Engineer: The target is acyl-CoA thioesterase from an unclassified Leptolyngbya.

Target sequence: MKRIYHHEFVVPPEVVDGNGHVNNVAYVQWMQDVAIAHATHVGCTAATQTLGATWVARSHQITYLRPAFGGDRLRLSTWVTTLRKARSTRQYKFLRLCDDTVLSTGATDWVFVDAITHRPRSIPAAVSGCFELVSVAPDP

Starting minibinder: SEDEASKYVFIKSLSFDNDTKTLSIYVYYLPGHDNKKIRKLFKKQLYKALKKLVKEKGIKPKLVPVDN

The predicted pose of the binder on its target:
């Protein structure tokens, strides 16, 4: 579904620390990658570039509920909750597929800016129309 | 020791504010292990691990104890 974007992967060994746990910083990289993949998939990336704009992350937040281990198969889900003025909030959920355990949740606050000046710009319909907003985190 | 401190401290969440370059690290301690010695040792370990991000990216780490 284009409203909610899913990416499934197996936790690679290179992100696992000496205790067998996934490095907490690795989650942030996965969040950024999946956000870009979703935006590109729905045509937001191309529309933004055509308009001479870009997106800048203002803040990231992630909460760790349960540890992930090497070899776990995860579903990383992401969706956009708000698109207003120059700002957008994106949310994320990390699910372990074998037992449907929610491992982590996160959010990114994005700002739509002019690509040259980096001043905030109102999000035009050509960009906001790429997403169908989700107000409630989906169930597994 | 350094290893001992990290065994009793857990990262609950991270929050990064790009305007202030502040990385807030919210942690909780196992019951019976929240004391000045453990807090000081863990803070030293954490900031050592973040030294590269602090120096190269100008990131300002902030350790925030919270309830579980």
């Amino acid at each position: 579904m284009k409203r909610i974007y899913h990416h499934e992967f197996v936790v690679p060994p290179e992100v696992v620390d000496g205790n067998g746990h996934v490095n907490n910083v690795a989650y942030v990289q996965w969040m950024q990658d999946v956000a870009i993949a979703h935006a590109t998939h729905v045509g937001c990336t191309a529309a933004t570039q055509t308009l001479g704009a870009t997106w800048v992350a203002r803040s990231h937040q992630i909460t760790y509920l349960r540890p992930a281990f090497g070899g776990d198969r995860l579903r990383l889900s992401t969706w956009v909750t708000t698109l207003r003025k120059a700002r957008s909030t994106r949310q994320y959920k990390f699910l372990r597929l074998c037992d449907d355990t929610v491992l982590s949740t996160g959010a990114t606050d994005w700002v739509f800016v002019d690509a040259i000046t980096h001043r905030p710009r109102s999000i035009p319909a050509a960009v906001s129309g790429c997403f169908e907003l989700v107000s409630v985190a989906p169930d597994p | 020791s350094e290893d001992e401190a990290s065994k009793y401290v857990f990262i609950k969440s991270l929050s990064f504010d790009n305007d202030t370059k502040t990385l807030s690290i919210y942690v909780y301690y196992l019951p019976g292990h929240d004391n000045k010695k453990i807090r000081k040792l863990f803070k030293k370990q954490l900031y050592k691990a973040l030294k590269k991000l602090v120096k190269e990216k100008g990131i300002k780490p902030k350790l925030v104890p919270v309830d579980n």

Analyst: All structures and outcomes here are computed predictions about the interface, not measurements.

Engineer: The first trial mutates binder isoleucine 11 to valine and alanine 49 to serine. Ile11 rests on target Tyr64; Ala49 has no steady contact. Does this cost any binding?

Analyst: No, it gains predicted binding and becomes the parent for subsequent mutations. Val11 meets target Asn24 as well as Tyr64, while Ser49 stays unengaged. The smaller valine may fit better, though either mutation could be responsible.

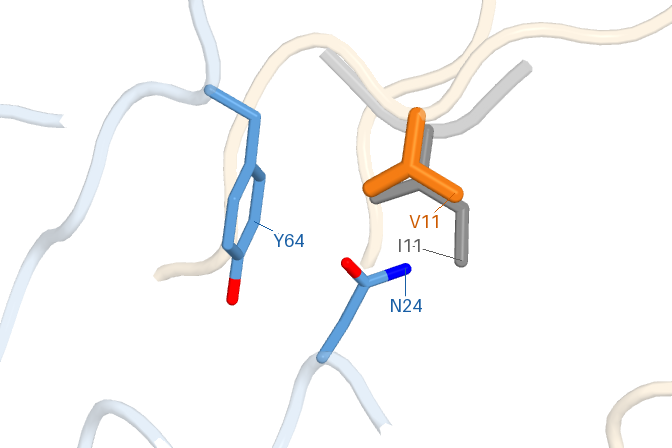
Isoleucine 11 to valine beside target Asn24 and Tyr64, with the old side chain gray, the new orange and target residues blue. In every panel, a dashed line is a polar contact in that particular model; a bond that most other predictions lack is treated as absent in the text.

Engineer: Good or bad: leucine 46 to methionine and leucine 50 to valine? Only Leu50 grazes the target, at Val25.

Analyst: Good, by prediction, and both carry forward. Met46 brushes target Asn24 and Val50 brushes Val25, contacts too faint to explain the gain.

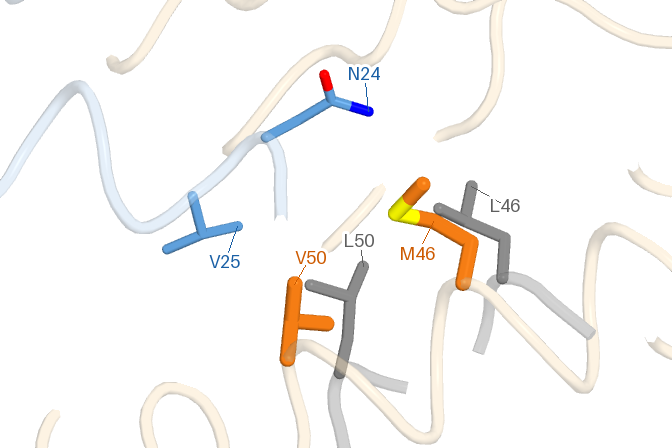
Leucine 46 to methionine and leucine 50 to valine, near target Asn24 and Val25.

Engineer: Briefly: aspartate 3 to asparagine, leucine 14 to tyrosine, and binding? Asp3 grazes target Asn19; Leu14 nestles among target Asn24, Val25, Ile62 and Tyr64, pairing backbones with Ile62.

Analyst: They greatly impair predicted binding. No reliable bound arrangement emerges; tyrosine may be too bulky for that pocket.

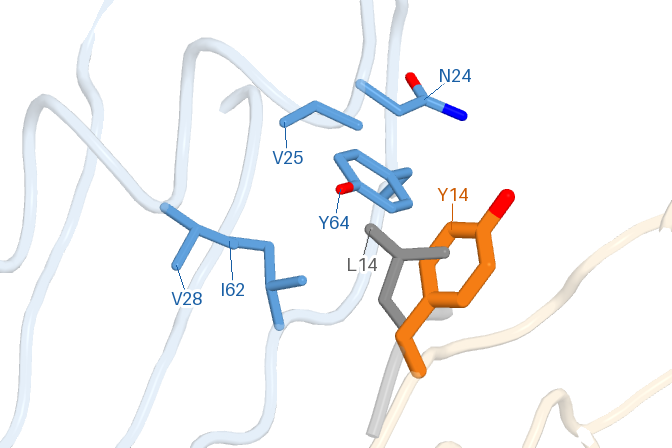
Leucine 14 to tyrosine, among target Val25, Ile62 and Tyr64.

Engineer: Does binding rise after aspartate 3 to glutamine and valine 11 to phenylalanine? Asp3 skims target Asn19; Val11 sits against Asn24 and Tyr64.

Analyst: No, it is predicted to fall sharply. Those contacts persist, but binder Leu14 loses target Asn24, perhaps displaced by the ring.

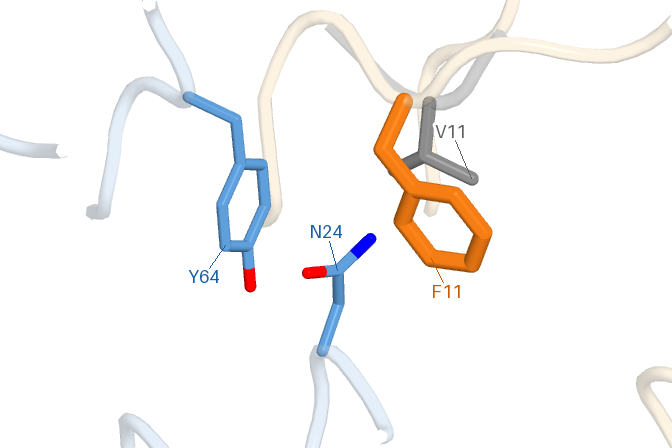
Valine 11 to phenylalanine, beside target Asn24 and Tyr64.

Engineer: Tighter or looser after leucine 14 to isoleucine and asparagine 18 to threonine? Leu14 fills its pocket; Asn18 hydrogen-bonds to the target backbone at Ala57 and Arg58.

Analyst: Much looser, as modelled. Thr18 keeps those bonds, but Ile14 loses target Asn24. Branching nearer the backbone may suit the pocket poorly.

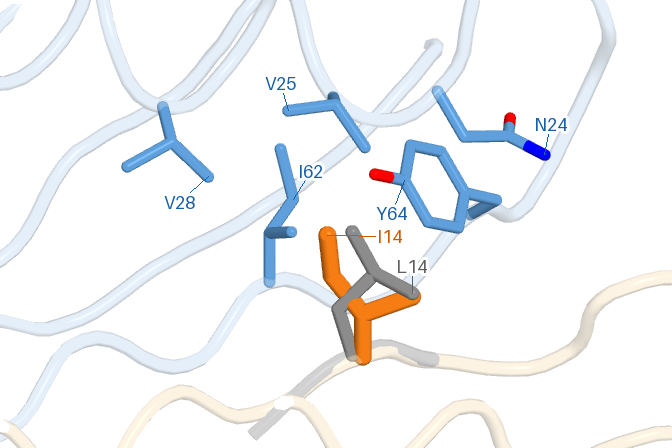
Leucine 14 to isoleucine, among target Asn24, Val25 and Ile62.

Engineer: Do valine 11 to isoleucine and leucine 14 to valine cost anything? Both old residues touch target Asn24 and Tyr64.

Analyst: Yes, much predicted binding is lost. Both side chains now lean only on target Tyr64. Val14 is probably too short to fill the pocket.

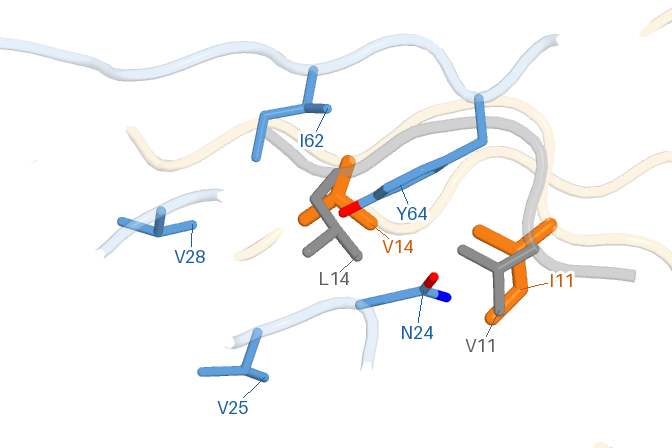
Valine 11 to isoleucine and leucine 14 to valine, near target Asn24 and Tyr64.

Engineer: Good or bad: leucine 14 to threonine and leucine 53 to alanine? Leu14 occupies the pocket; Leu53 grazes target Val25.

Analyst: Very bad, in the prediction. Thr14 hydrogen-bonds to target Tyr64 but gives up packing against Asn24, Val25 and Ile62, and Ala53 disengages. The bond probably cannot replace buried nonpolar surface.

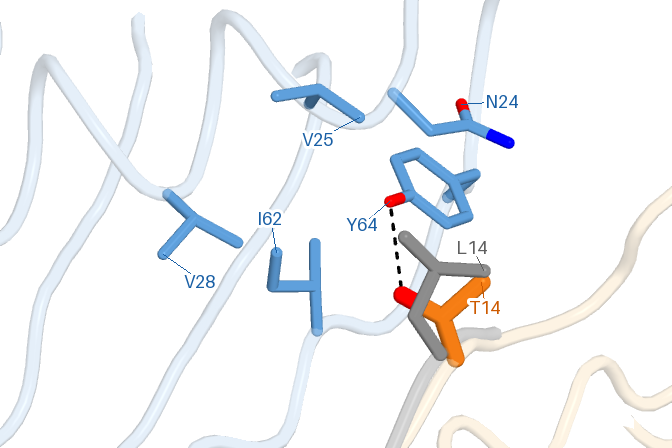
Leucine 14 to threonine, among target Val25, Ile62 and Tyr64.

Engineer: Briefly: aspartate 3 to asparagine and valine 50 to tryptophan? The originals lightly touch target Asn19 and Val25, respectively.

Analyst: They impair modelled binding. Trp50 presses on target Val25, but binder Leu14 loses that residue and Val11 loses target Asn24, suggesting crowding.

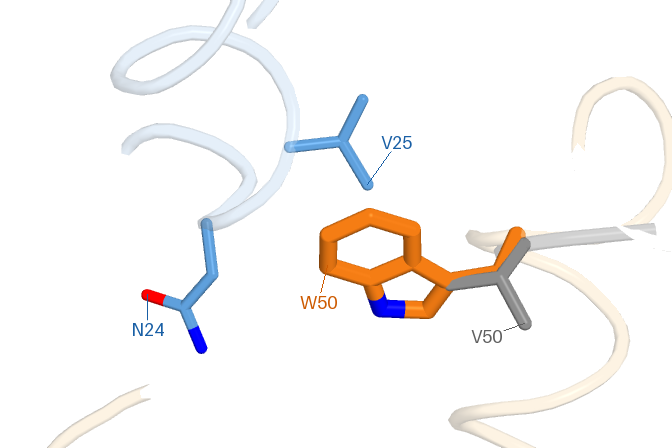
Valine 50 to tryptophan, near target Asn24 and Val25.

Engineer: Does binding rise after serine 13 to asparagine and leucine 14 to isoleucine? Ser13 skims target Gln61 through Tyr64, beside Leu14 in its pocket.

Analyst: No, predicted binding falls. Asn13 hydrogen-bonds to target Ile62 and Thr63, but Ile14 stops packing against Val25 and Ile62, which may outweigh those bonds.

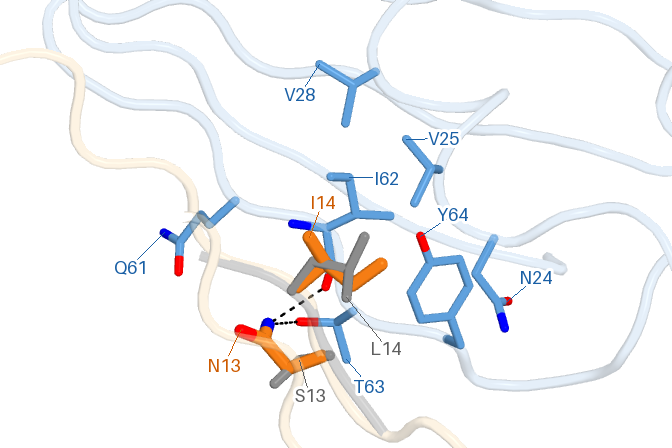
Serine 13 to asparagine and leucine 14 to isoleucine, near target Val25, Ile62 and Thr63.

Engineer: Tighter or looser after leucine 14 to tyrosine and phenylalanine 16 to serine? They lie against target Ile62 and His60, respectively, pairing backbones with them.

Analyst: Far looser is the prediction, with no dependable placement of the binder. Tyrosine may overfill the pocket while serine removes packing.

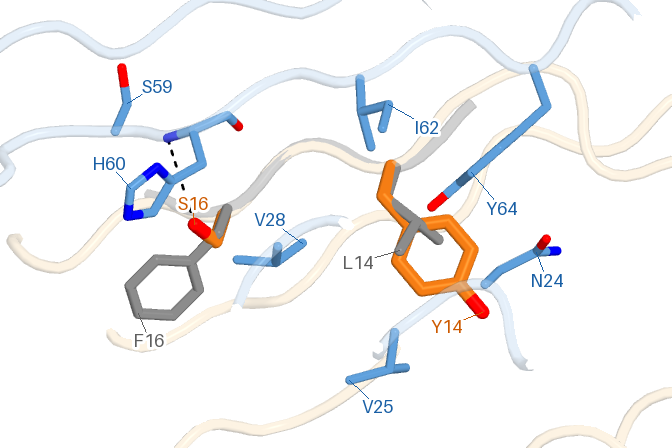
Leucine 14 to tyrosine and phenylalanine 16 to serine, near target His60, Ile62 and Tyr64.

Engineer: Is there a cost to binder aspartate 17 to tryptophan and asparagine 18 to phenylalanine? Asp17 grazes target Arg58; Asn18 bonds to Ala57 and Arg58.

Analyst: No, predicted binding roughly holds, and the parent stays. Trp17 meets target Ser59 and Phe18 covers Ala57 through His60, but binder Leu14 loses most of its packing. These changes may cancel.

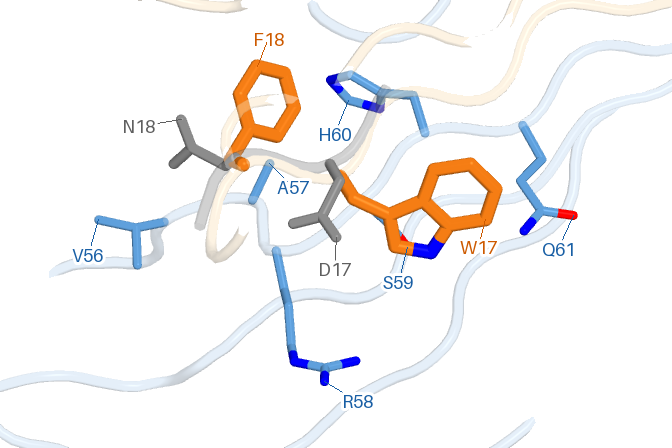
Aspartate 17 to tryptophan and asparagine 18 to phenylalanine, along target Ala57 through His60.

Engineer: Good or bad: valine 50 to alanine and valine 54 to isoleucine? Val50 brushes target Val25; Val54 makes no lasting contact.

Analyst: Good, as computed, so this becomes the parent. Ile54 reaches target Val25 and Val28, while Ala50 still brushes Val25. Binder Ser6, Lys7 and Met46 gain contacts with target Asp17, Asn19 and Val25, respectively. Together, the mutations may seat the helix better on this nonpolar patch.

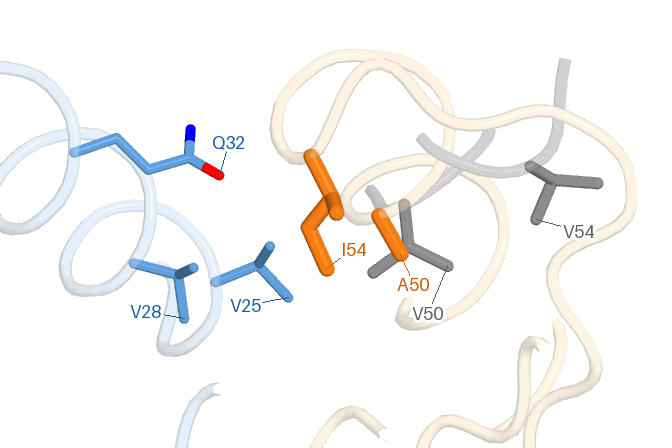
Valine 50 to alanine and valine 54 to isoleucine near target Val25 and Val28, with the old binder overlaid on the new pose.

Engineer: Briefly: serine 6 to lysine and lysine 12 to tryptophan? Ser6 hydrogen-bonds to target Asp17, Asn19 and His21; Lys12 pairs backbones with Tyr64.

Analyst: They severely impair predicted binding, leaving no trustworthy complex. Lysine may be too long for serine's polar niche, though tryptophan could also interfere.

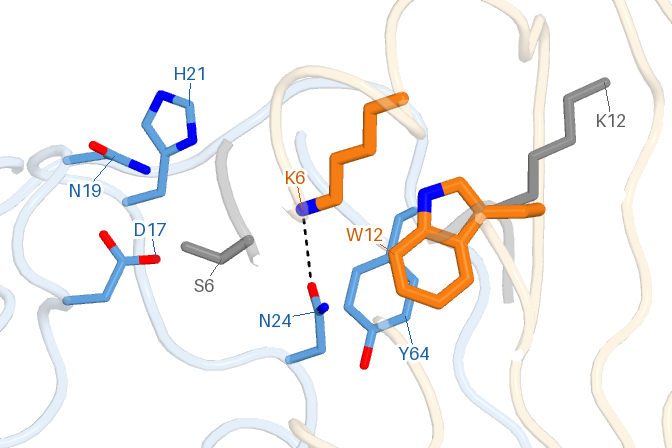
Serine 6 to lysine and lysine 12 to tryptophan, near target Asp17, Asn19 and Tyr64.

Engineer: Does binding rise after serine 15 to asparagine and aspartate 67 to serine? Only Ser15 skims the target, at His60 and Gln61.

Analyst: No, it stays about flat in the prediction, and neither is kept. Their contacts are unchanged, suggesting peripheral positions.

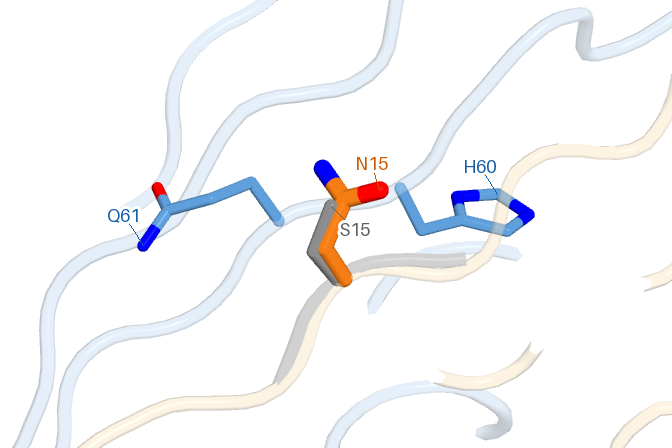
Serine 15 to asparagine, beside target His60 and Gln61.

Engineer: Tighter or looser after phenylalanine 16 to leucine and leucine 41 to alanine? Phe16 rests on target His60; Leu41 has no steady partner.

Analyst: Neither, really, as modelled, so the parent stands. Leu16 keeps the packing and backbone bond with target His60. Although the contacts recently gained by binder Ser6, Lys7 and Met46 lapse, the ring seems dispensable.

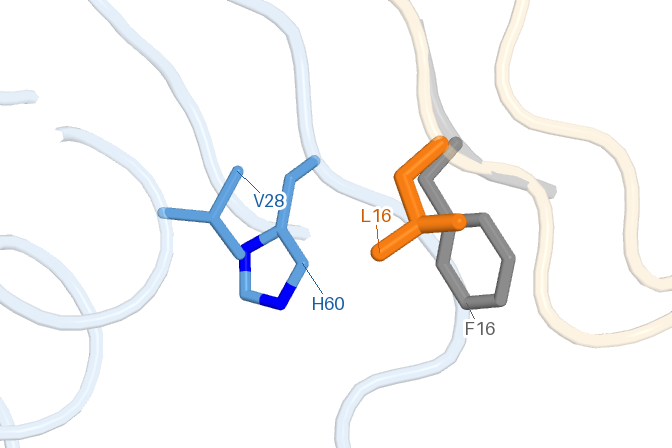
Phenylalanine 16 to leucine, near target Val28 and His60.

Engineer: Do valine 11 to threonine and serine 15 to histidine cost anything? Val11 contacts target Asn24 and Tyr64; Ser15 grazes His60 and Gln61.

Analyst: Yes, the predicted loss is large. Thr11 adds a hydrogen bond to target Asn24 and His15 leans on Gln61, but binder Leu14 loses Asn24. Position 11 may need to stay nonpolar.

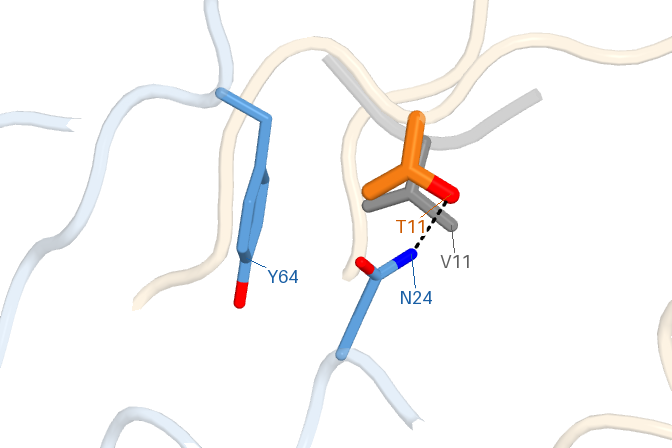
Valine 11 to threonine, beside target Asn24 and Tyr64.

Engineer: Good or bad: leucine 14 to glutamine and leucine 53 to isoleucine? Leu14 holds its pocket; Leu53 now covers target Val25, Ala26 and Gln29.

Analyst: Very bad for expected binding. Gln14 hydrogen-bonds to target Tyr64 but loses Val25, and Ile53 keeps only Val25. Burying an amide and shedding packing probably both hurt.

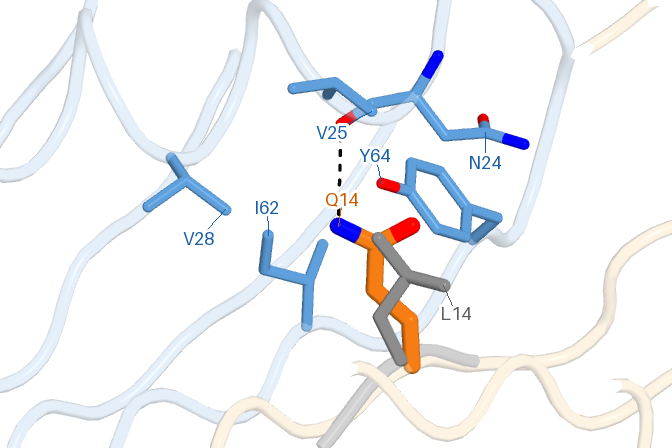
Leucine 14 to glutamine, among target Val25, Ile62 and Tyr64.

Engineer: Briefly: glutamate 4 to isoleucine and alanine 50 to glutamate? Only Ala50 brushes the target, at Val25.

Analyst: They impair predicted binding. Ile4 stays unengaged; Glu50 bonds to target Asn23 and lies against Val25, but binder Ser6, Lys7 and Met46 lose contacts. A larger residue at 50 may unseat the helix.

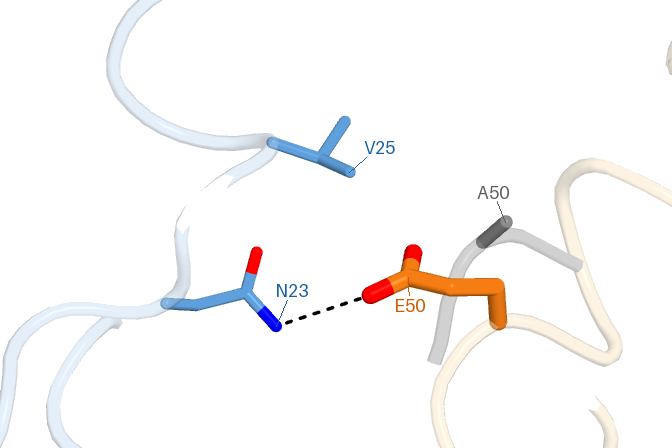
Alanine 50 to glutamate near target Asn23 and Val25, with the old binder overlaid on the new pose.

Engineer: Which design is best overall?

Analyst: The parent carrying Val11, Met46, Ser49, Ala50 and Ile54, predicted to bind far better than the start.

Final sequence: SEDEASKYVFVKSLSFDNDTKTLSIYVYYLPGHDNKKIRKLFKKQMYKSAKKLIKEKGIKPKLVPVDN

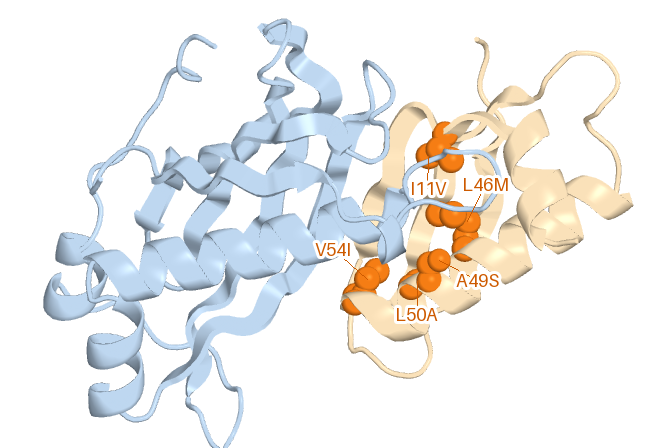
The final complex, with the target pale blue, the binder pale orange and side chains differing from the start as orange spheres.

Engineer: What does this target want from a binder?

Analyst: The predictions favor a binder strand whose residues 12, 14 and 16 pair backbones with target Tyr64, Ile62 and His60. Binder Asn18 extends the pairing to target Arg58, which also forms a salt bridge with binder Asp19. Leucine looks central at 14: every replacement fares worse, though always alongside another mutation. Compact, nonpolar valine suits 11, while 16 accepts phenylalanine or leucine.

On the binder's helices, they favor nonpolar Met46, Leu53 and Ile54 around target Val25, a small residue at 50, and serines at 6 and 49 bonding to the target's polar loop. They disfavor bulk at 11 or 50, and hydrogen bonds gained at the expense of packing around Leu14.